# Substitutions in a nanobody against a Pasteurella STAS-like domain

A phenylalanine sits among acidic and basic residues in a helix near the C-terminus of the target, a STAS-like domain-containing protein from Pasteurella. All structures and effects on binding described here were estimated by modelling and have not been tested experimentally.

Target sequence: METVKILEILGDSPMARSQAKTIAKILPHQGNIQVDFKDVQIVGQGFADQLFRVFKNEHPNVNLIPINMSEDVEFMVRHVGGI

Starting nanobody (VHH): QVQLVESGGGLVQAGGSLRLSCAASGNFGSKYIMGWYRQTPGSQRELVATIASGNYAGAGNTNYVDSVKGRFTISGDNAKNTVYLQMSSLKPEDTAVYYCNLFNRPPGVRRFTDYWGQGTQVTVSS

Backbone model:
Amino acid sequence: METVKILEILGDSPMARSQAKTIAKILPHQGNIQVDFKDVQIVGQGFADQLFRVFKNEHPNVNLIPINMSEDVEFMVRHVGGI
Amino acid sequence: QVQLVESGGGLVQAGGSLRLSCAASGNFGSKYIMGWYRQTPGSQRELVATIASGNYAGAGNTNYVDSVKGRFTISGDNAKNTVYLQMSSLKPEDTAVYYCNLFNRPPGVRRFTDYWGQGTQVTVSS
């Protein structure tokens, strides 16, 4: 199972869709992928929408598994992605 | 303890409308999401719509899956702790069991918790 660490690539507050596209370029397009939000303080709606809705719709065999989310990140991911 | 009571499901012809209601009881804090999910046999439960307890960073407080945008509207009545799903232009593909969801952090609990209703059947005939 592959793990992508958001802090190391994007820092502690990814807000924009373009930052989610940067992550999408390096993700496998199938299988279970852990998305590690350790020490990420907040994410923007555009970021969460692009990663957890748009990318998922484009690659339906991918299962993104967010881990180590702060309360604010978890709220946004649930609201936008339903996961 | 939180209880969710769903109502409004039923049988309707294609092109018709239904309004689902979900009354929530109990104390569920100041930061929460209520929503509707649906499930057909053999499939995972899928998101339909959510409504959050306030404005969130540059977003409106509602969200919809693409397949229902423009046809379904989620709304809330804070005085009654109730969320509604107005469904219009119904299609046979909307046939499913619809579940109400509350996602919150209860008083004294550190993690977000899911609460689910029992589900209400919506059947759309041609």

Residues are numbered sequentially along each chain, not by an antibody scheme. Every substitution was made in the nanobody and judged against the parent, the best design up to that point. The first parent had no reliably modelled pose on the target.

## p.Ala52Gly

Carrying p.Ala52Gly, the binder was predicted to be weaker than the parent. This CDR2 position lost its methyl group, but neither design had a dependable pose, so no contact could explain the result.

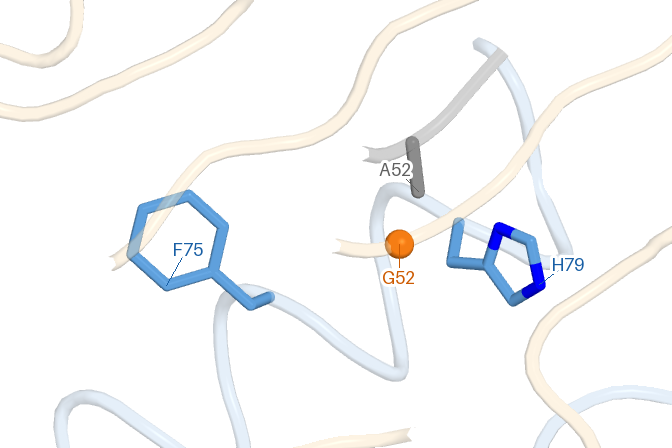
The p.Ala52Gly site with target Phe75 and His79, showing the old side chain in gray, the new in orange and target residues in blue. Each close-up shows one of several predicted models, with close polar atoms joined by dashes; a bond that most other predictions lack is treated as absent in the text.

## p.Lys31Trp + p.Ile33Gln + p.Thr50Leu

Binding was examined for this variant, and the prediction was a loss. Two CDR1 residues and one in CDR2 changed together, and the pose remained uncertain, leaving the cause unknown.

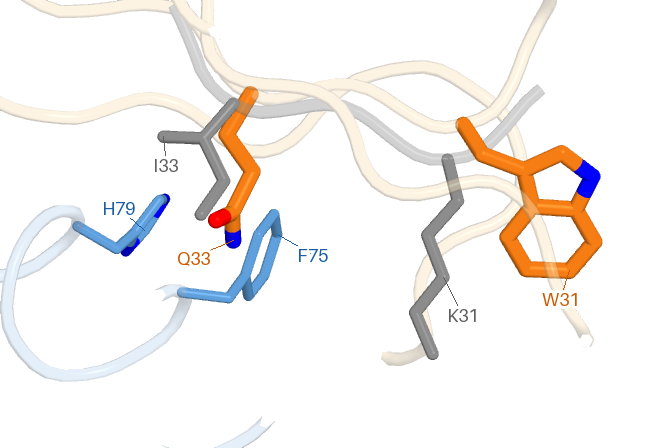
The p.Lys31Trp and p.Ile33Gln sites with target Phe75 and His79, the old binder overlaid on the new pose.

## p.Ile33Val

The computed verdict on p.Ile33Val was detrimental. Shortening this CDR1 side chain by one carbon yielded no trustworthy interface to interpret.

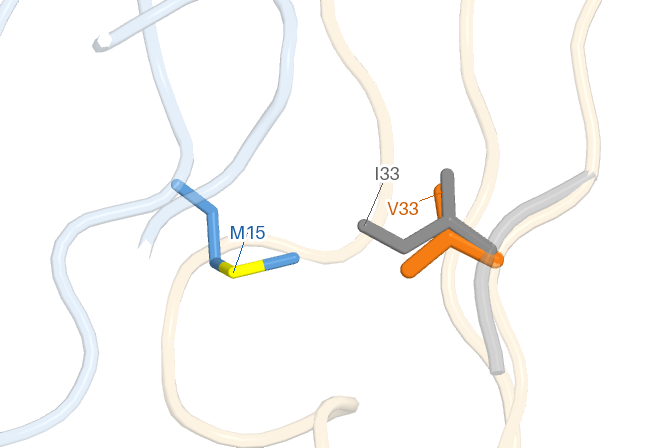
The p.Ile33Val site with target Met15, the old binder overlaid on the new pose.

## p.Ile33Pro

Under p.Ile33Pro, predicted affinity fell. Proline restricts the backbone and removes a hydrogen-bond donor, but with the pose unresolved, any such explanation was conjecture. The starting design remained the parent.

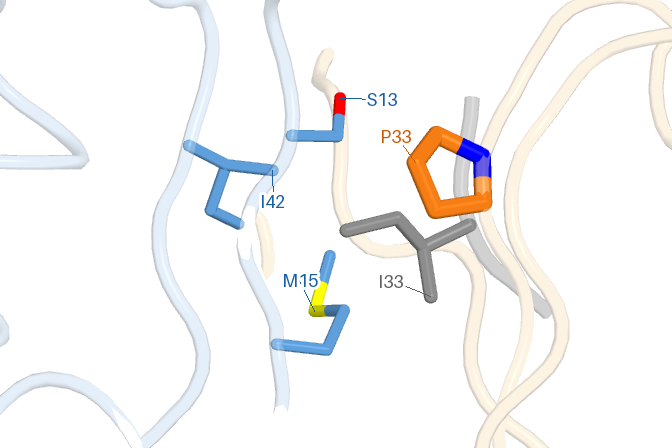
The p.Ile33Pro site with target Ser13, Met15 and Ile42, the old binder overlaid on the new pose.

## p.Tyr56Leu + p.Phe112Met

With these two substitutions, the binder was expected to be stronger, and it became the parent. A credible pose appeared for the first time. Leu56 in CDR2 packed against target Phe75, while Met112 in CDR3 lay against target Glu74 and Phe75. Aliphatic side chains may have fitted around the target's ring more easily than the aromatics they replaced, although their separate contributions were unknown.

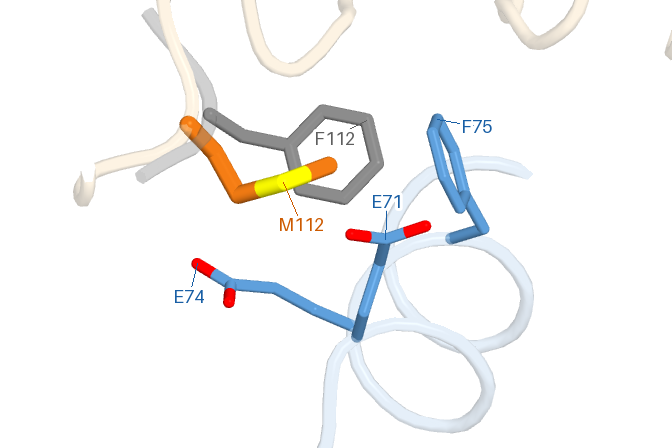
The p.Phe112Met site with target Glu71, Glu74 and Phe75.

## p.Ile33Leu

Binding was modelled for p.Ile33Leu and showed a gain, so the substitution was kept. Both isomers packed against target Phe75, Arg78 and His79. Binder Asn63 gained packing on target His79 but lost a hydrogen bond to the Val80 backbone, and binder Thr50 stopped packing on His79. These exchanges offered no clear explanation, though leucine's more distant branch point may have improved the fit.

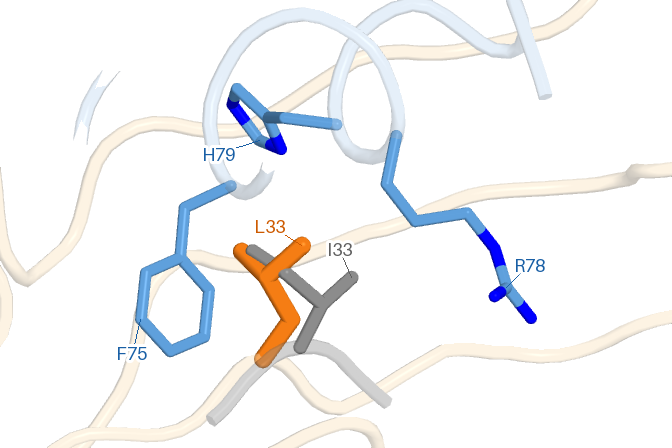
The p.Ile33Leu site with target Phe75, Arg78 and His79.

## p.Lys31Ser + p.Tyr32Phe + p.Asp114Trp

This combination was computed to be strongly detrimental. In the parent, Lys31 formed salt bridges with target Glu71 and Asp72 and packed on Phe75, which binder Tyr32 only grazed. Asp114 in CDR3 paired with target Arg78. The variant had no reliable pose, plausibly because both charged anchors were removed at once.

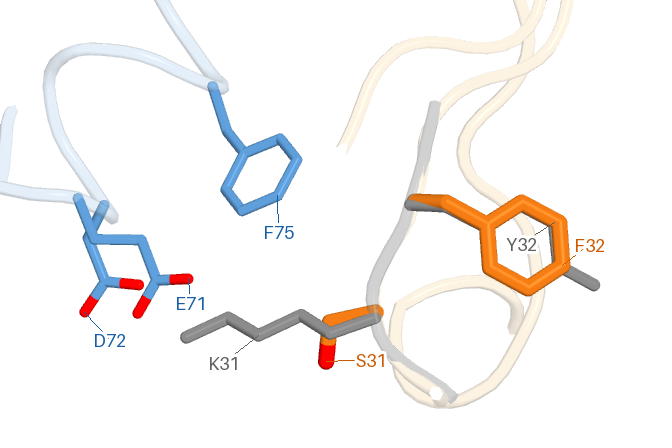
The p.Lys31Ser and p.Tyr32Phe sites with target Glu71, Asp72 and Phe75, the variant overlaid on the parent's pose.

## p.Gly54Ser

Under p.Gly54Ser, modelled affinity declined. Neither residue at this CDR2 position made a lasting target contact, yet binder Asn63 lost its packing on target His79. An indirect effect on loop shape was possible, since glycine permits conformations that serine disfavors.

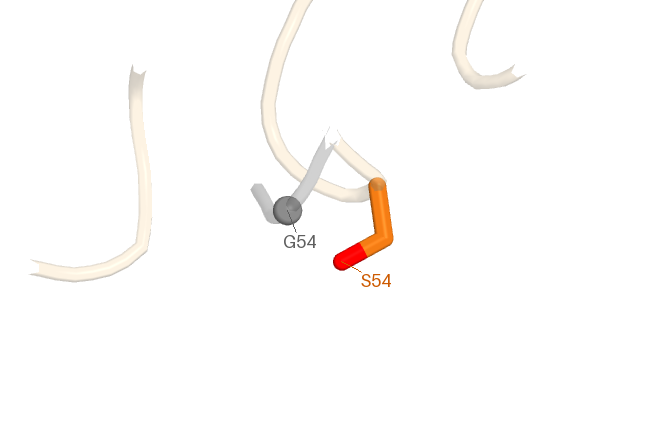
The p.Gly54Ser site, with no target residue near enough to be drawn.

## p.Ala52Leu

Carrying p.Ala52Leu, the binder was predicted to be much stronger, and it became the parent. Alanine had scarcely reached target His79, whereas leucine packed against it. The longer hydrophobic side chain probably filled space left empty beside the imidazole ring.

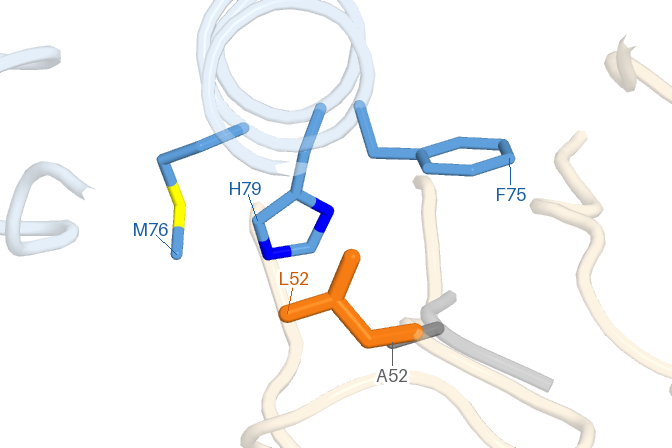
The p.Ala52Leu site with target Phe75, Met76 and His79.

## p.Ile51Met + p.Asp114Gly

Binding was examined for this pair, and a large loss was predicted. Position 51 in CDR2 only brushed target His79 with either side chain, but Gly114 gave up the salt bridge to target Arg78. Binder Tyr37 also lost its hydrogen bond to that arginine. Binder Leu52 gained packing on target Phe75, while Phe103 lost it and Met112 left target Glu71. The missing carboxylate was the likelier cause, though it was not tested alone.

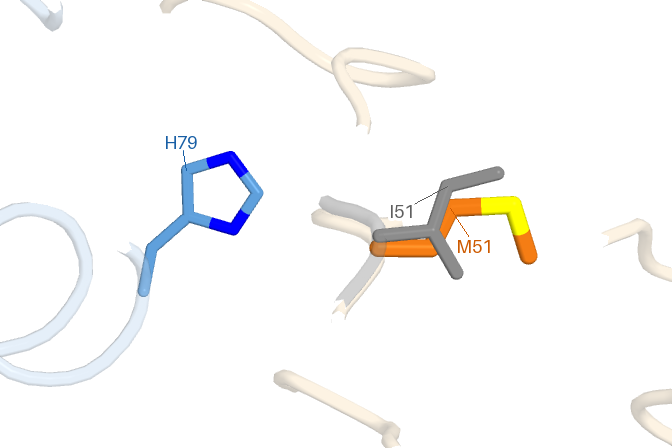
The p.Ile51Met site with target His79.

## p.Leu33Ile + p.Leu52Pro + p.Met112Phe

The modelled verdict on these three substitutions was severely detrimental. In the parent, Leu33 packed on target Phe75, Arg78 and His79, Leu52 on His79, and Met112 on Glu71, Glu74 and Phe75. With all three packing residues changed, no convincing pose remained, and no single substitution could be blamed.

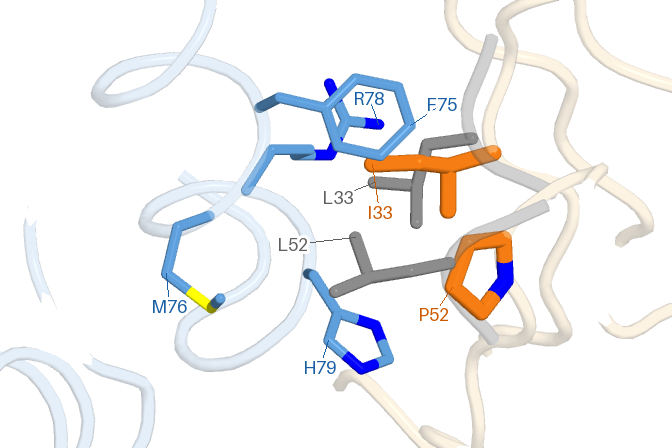
The p.Leu33Ile and p.Leu52Pro sites with target Phe75, Met76, Arg78 and His79.

## p.Asn55Gly + p.Ala57Pro + p.Asn101Leu

Under this combination, predicted affinity rose, and all three substitutions were carried forward. In CDR2, position 55 had no stable contact before or after, while Pro57 packed on target Ile42 and Asp72, where alanine had only skimmed Ile42. In CDR3, Leu101 kept just a marginal contact with target Arg78, to which asparagine had been hydrogen-bonded. Framework Asn61 gained a hydrogen bond to target Gln45, and binder Leu33 lost its packing on Phe75. The broader CDR2 contact may have outweighed the losses, but no substitution was isolated.

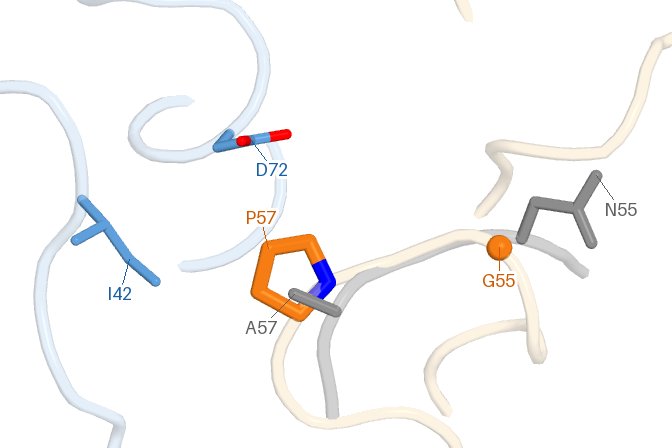
The p.Asn55Gly and p.Ala57Pro sites with target Ile42 and Asp72.

## p.Thr50Tyr

Carrying p.Thr50Tyr, the binder was expected to be far weaker. Thr50 had hydrogen-bonded to both the backbone and the side chain of target His79, and the variant could not be placed with confidence. Tyrosine retains a hydroxyl but holds it much farther out, on a ring that probably did not fit.

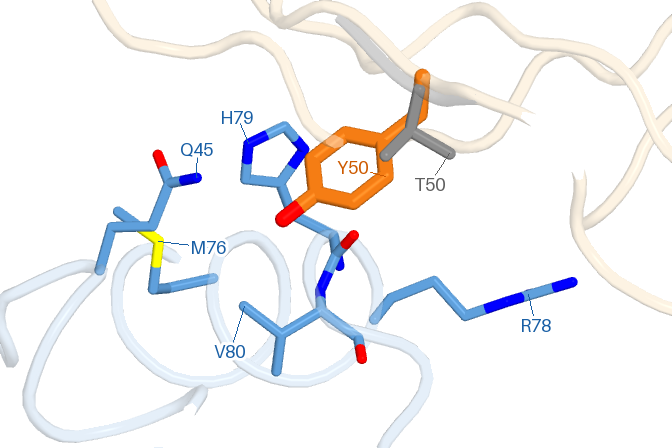
The p.Thr50Tyr site with target Gln45, Met76, Arg78, His79 and Val80, the variant overlaid on the parent's pose.

## p.Lys31Arg + p.Tyr32Thr + p.Arg105Lys

When binding was modelled for this variant, the result was a large loss. Arg31 kept lysine's contacts with target Asp72 and Phe75 but not its salt bridge to Glu71. Lys105 in CDR3 still paired with target Glu71, and position 32 still only grazed Phe75.

Elsewhere, binder Pro57 left target Asp72 and binder Asn61 lost its bond to Gln45. New packing of binder Leu33 and Leu52 on target Phe75 did not compensate, nor did separating the like charges of binder Lys69 and target Arg53. Conserving charge was evidently insufficient in this combination.

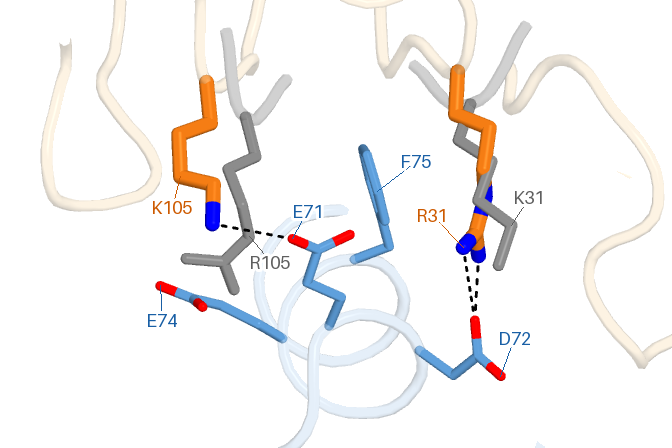
The p.Lys31Arg and p.Arg105Lys sites with target Glu71, Asp72, Glu74 and Phe75.

## p.Met112Tyr

The computed verdict on p.Met112Tyr was strongly detrimental. Methionine had packed along target Glu71, Glu74 and Phe75, whereas tyrosine left no dependable pose. The earlier designs with Phe112 had also lacked one, suggesting that this space suited a flexible chain better than a rigid ring.

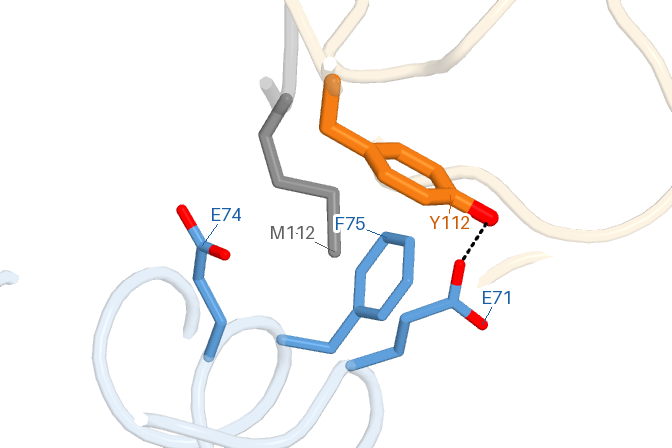
The p.Met112Tyr site with target Glu71, Glu74 and Phe75.

## p.Leu52Tyr

Under p.Leu52Tyr, predicted affinity dropped sharply. Leucine had packed on target Met76 and His79, but tyrosine lay against Phe75 instead. Binder Leu56 took up the vacated contacts, and Leu33 regained Phe75. Framework Asn61 and Thr62 lost their hydrogen bonds to target Gln45, and Lys69 moved away from target Arg53. The ring probably displaced the binder, implying a size optimum here: alanine too small, tyrosine too large.

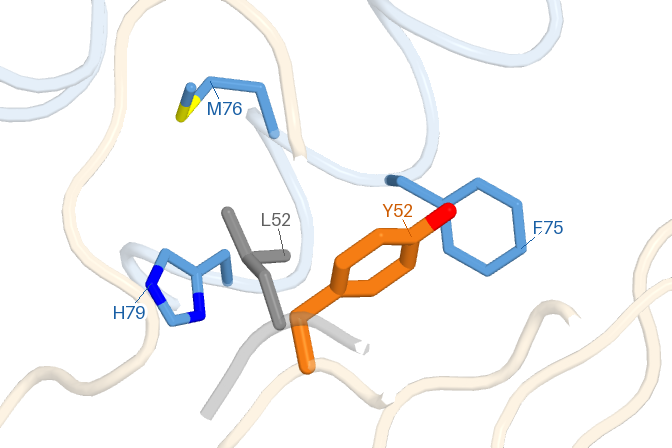
The p.Leu52Tyr site with target Phe75, Met76 and His79.

## p.Phe103Leu + p.Arg105Val

With these CDR3 substitutions, the binder was predicted to be weaker. Phe103 had spanned target Glu74, Phe75 and Arg78, while leucine reached only Arg78. Val105 packed on target Glu71 and Phe75 in place of arginine's salt bridge to Glu71. Binder Lys31 also lost its bridge to Glu71, and Tyr37 its bond to Arg78, although Leu33 regained Phe75. The added packing apparently could not make up for these losses.

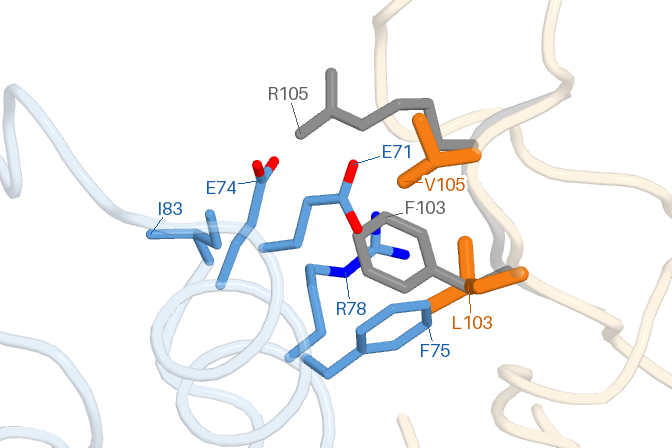
The p.Phe103Leu and p.Arg105Val sites with target Glu71, Glu74, Phe75, Arg78 and Ile83.

## p.Leu33Trp

Binding was examined for p.Leu33Trp, and the prediction was a large loss. Leucine had rested against target Arg78 and His79, and with tryptophan no reliable pose was found. The indole was probably too bulky for this position.

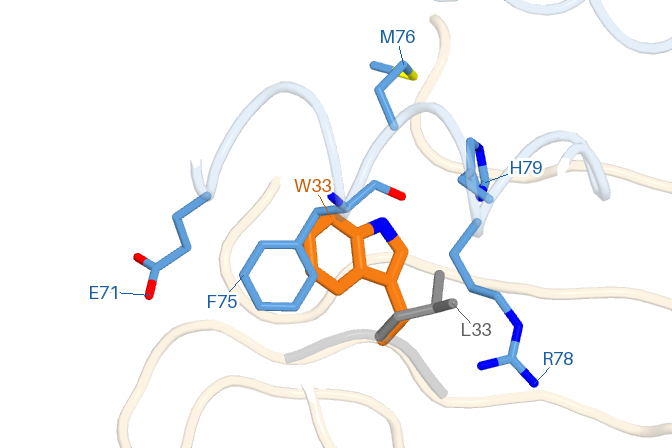
The p.Leu33Trp site with target Glu71, Phe75, Met76, Arg78 and His79, the variant overlaid on the parent's pose.

## What the predictions favor

The best design carried p.Ile33Leu + p.Ala52Leu + p.Asn55Gly + p.Tyr56Leu + p.Ala57Pro + p.Asn101Leu + p.Phe112Met. It had a confidently modelled interface and was predicted to bind far better than the starting nanobody.

Final sequence: QVQLVESGGGLVQAGGSLRLSCAASGNFGSKYLMGWYRQTPGSQRELVATILSGGLPGAGNTNYVDSVKGRFTISGDNAKNTVYLQMSSLKPEDTAVYYCLLFNRPPGVRRMTDYWGQGTQVTVSS

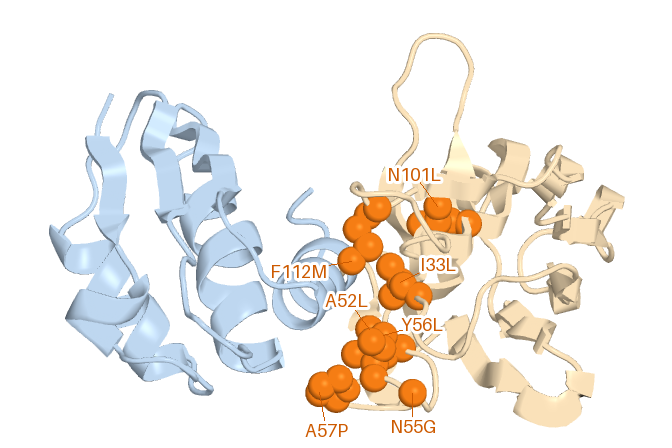
The final complex, with the target in pale blue, the binder in pale orange and side chains that differ from the start as orange spheres.

The predictions favored medium-sized aliphatic side chains around target Phe75 and His79: leucine at binder positions 33, 52 and 56, and methionine at 112. Binder Phe103 supplied broad aromatic packing, Pro57 extended the contact to target Ile42 and Asp72, and the small, polar Thr50 hydrogen-bonded to His79.

Complementary charges surrounded this core, although their support came only from combined substitutions. Binder Lys31 and Arg105 met target Glu71, Lys31 also met Asp72, and Asp114 paired with Arg78. The framework added hydrogen bonds from Tyr37 to target Arg78, Asn61 and Thr62 to Gln45, and Asn63 to His79, as well as a salt bridge from Asp66 to Arg53.

The models argued against large rings at binder positions 33, 50, 52 and 112, against serine in place of Gly54, and against giving up the salt bridges. They favored side chains that filled the space beside the target helix without crowding it.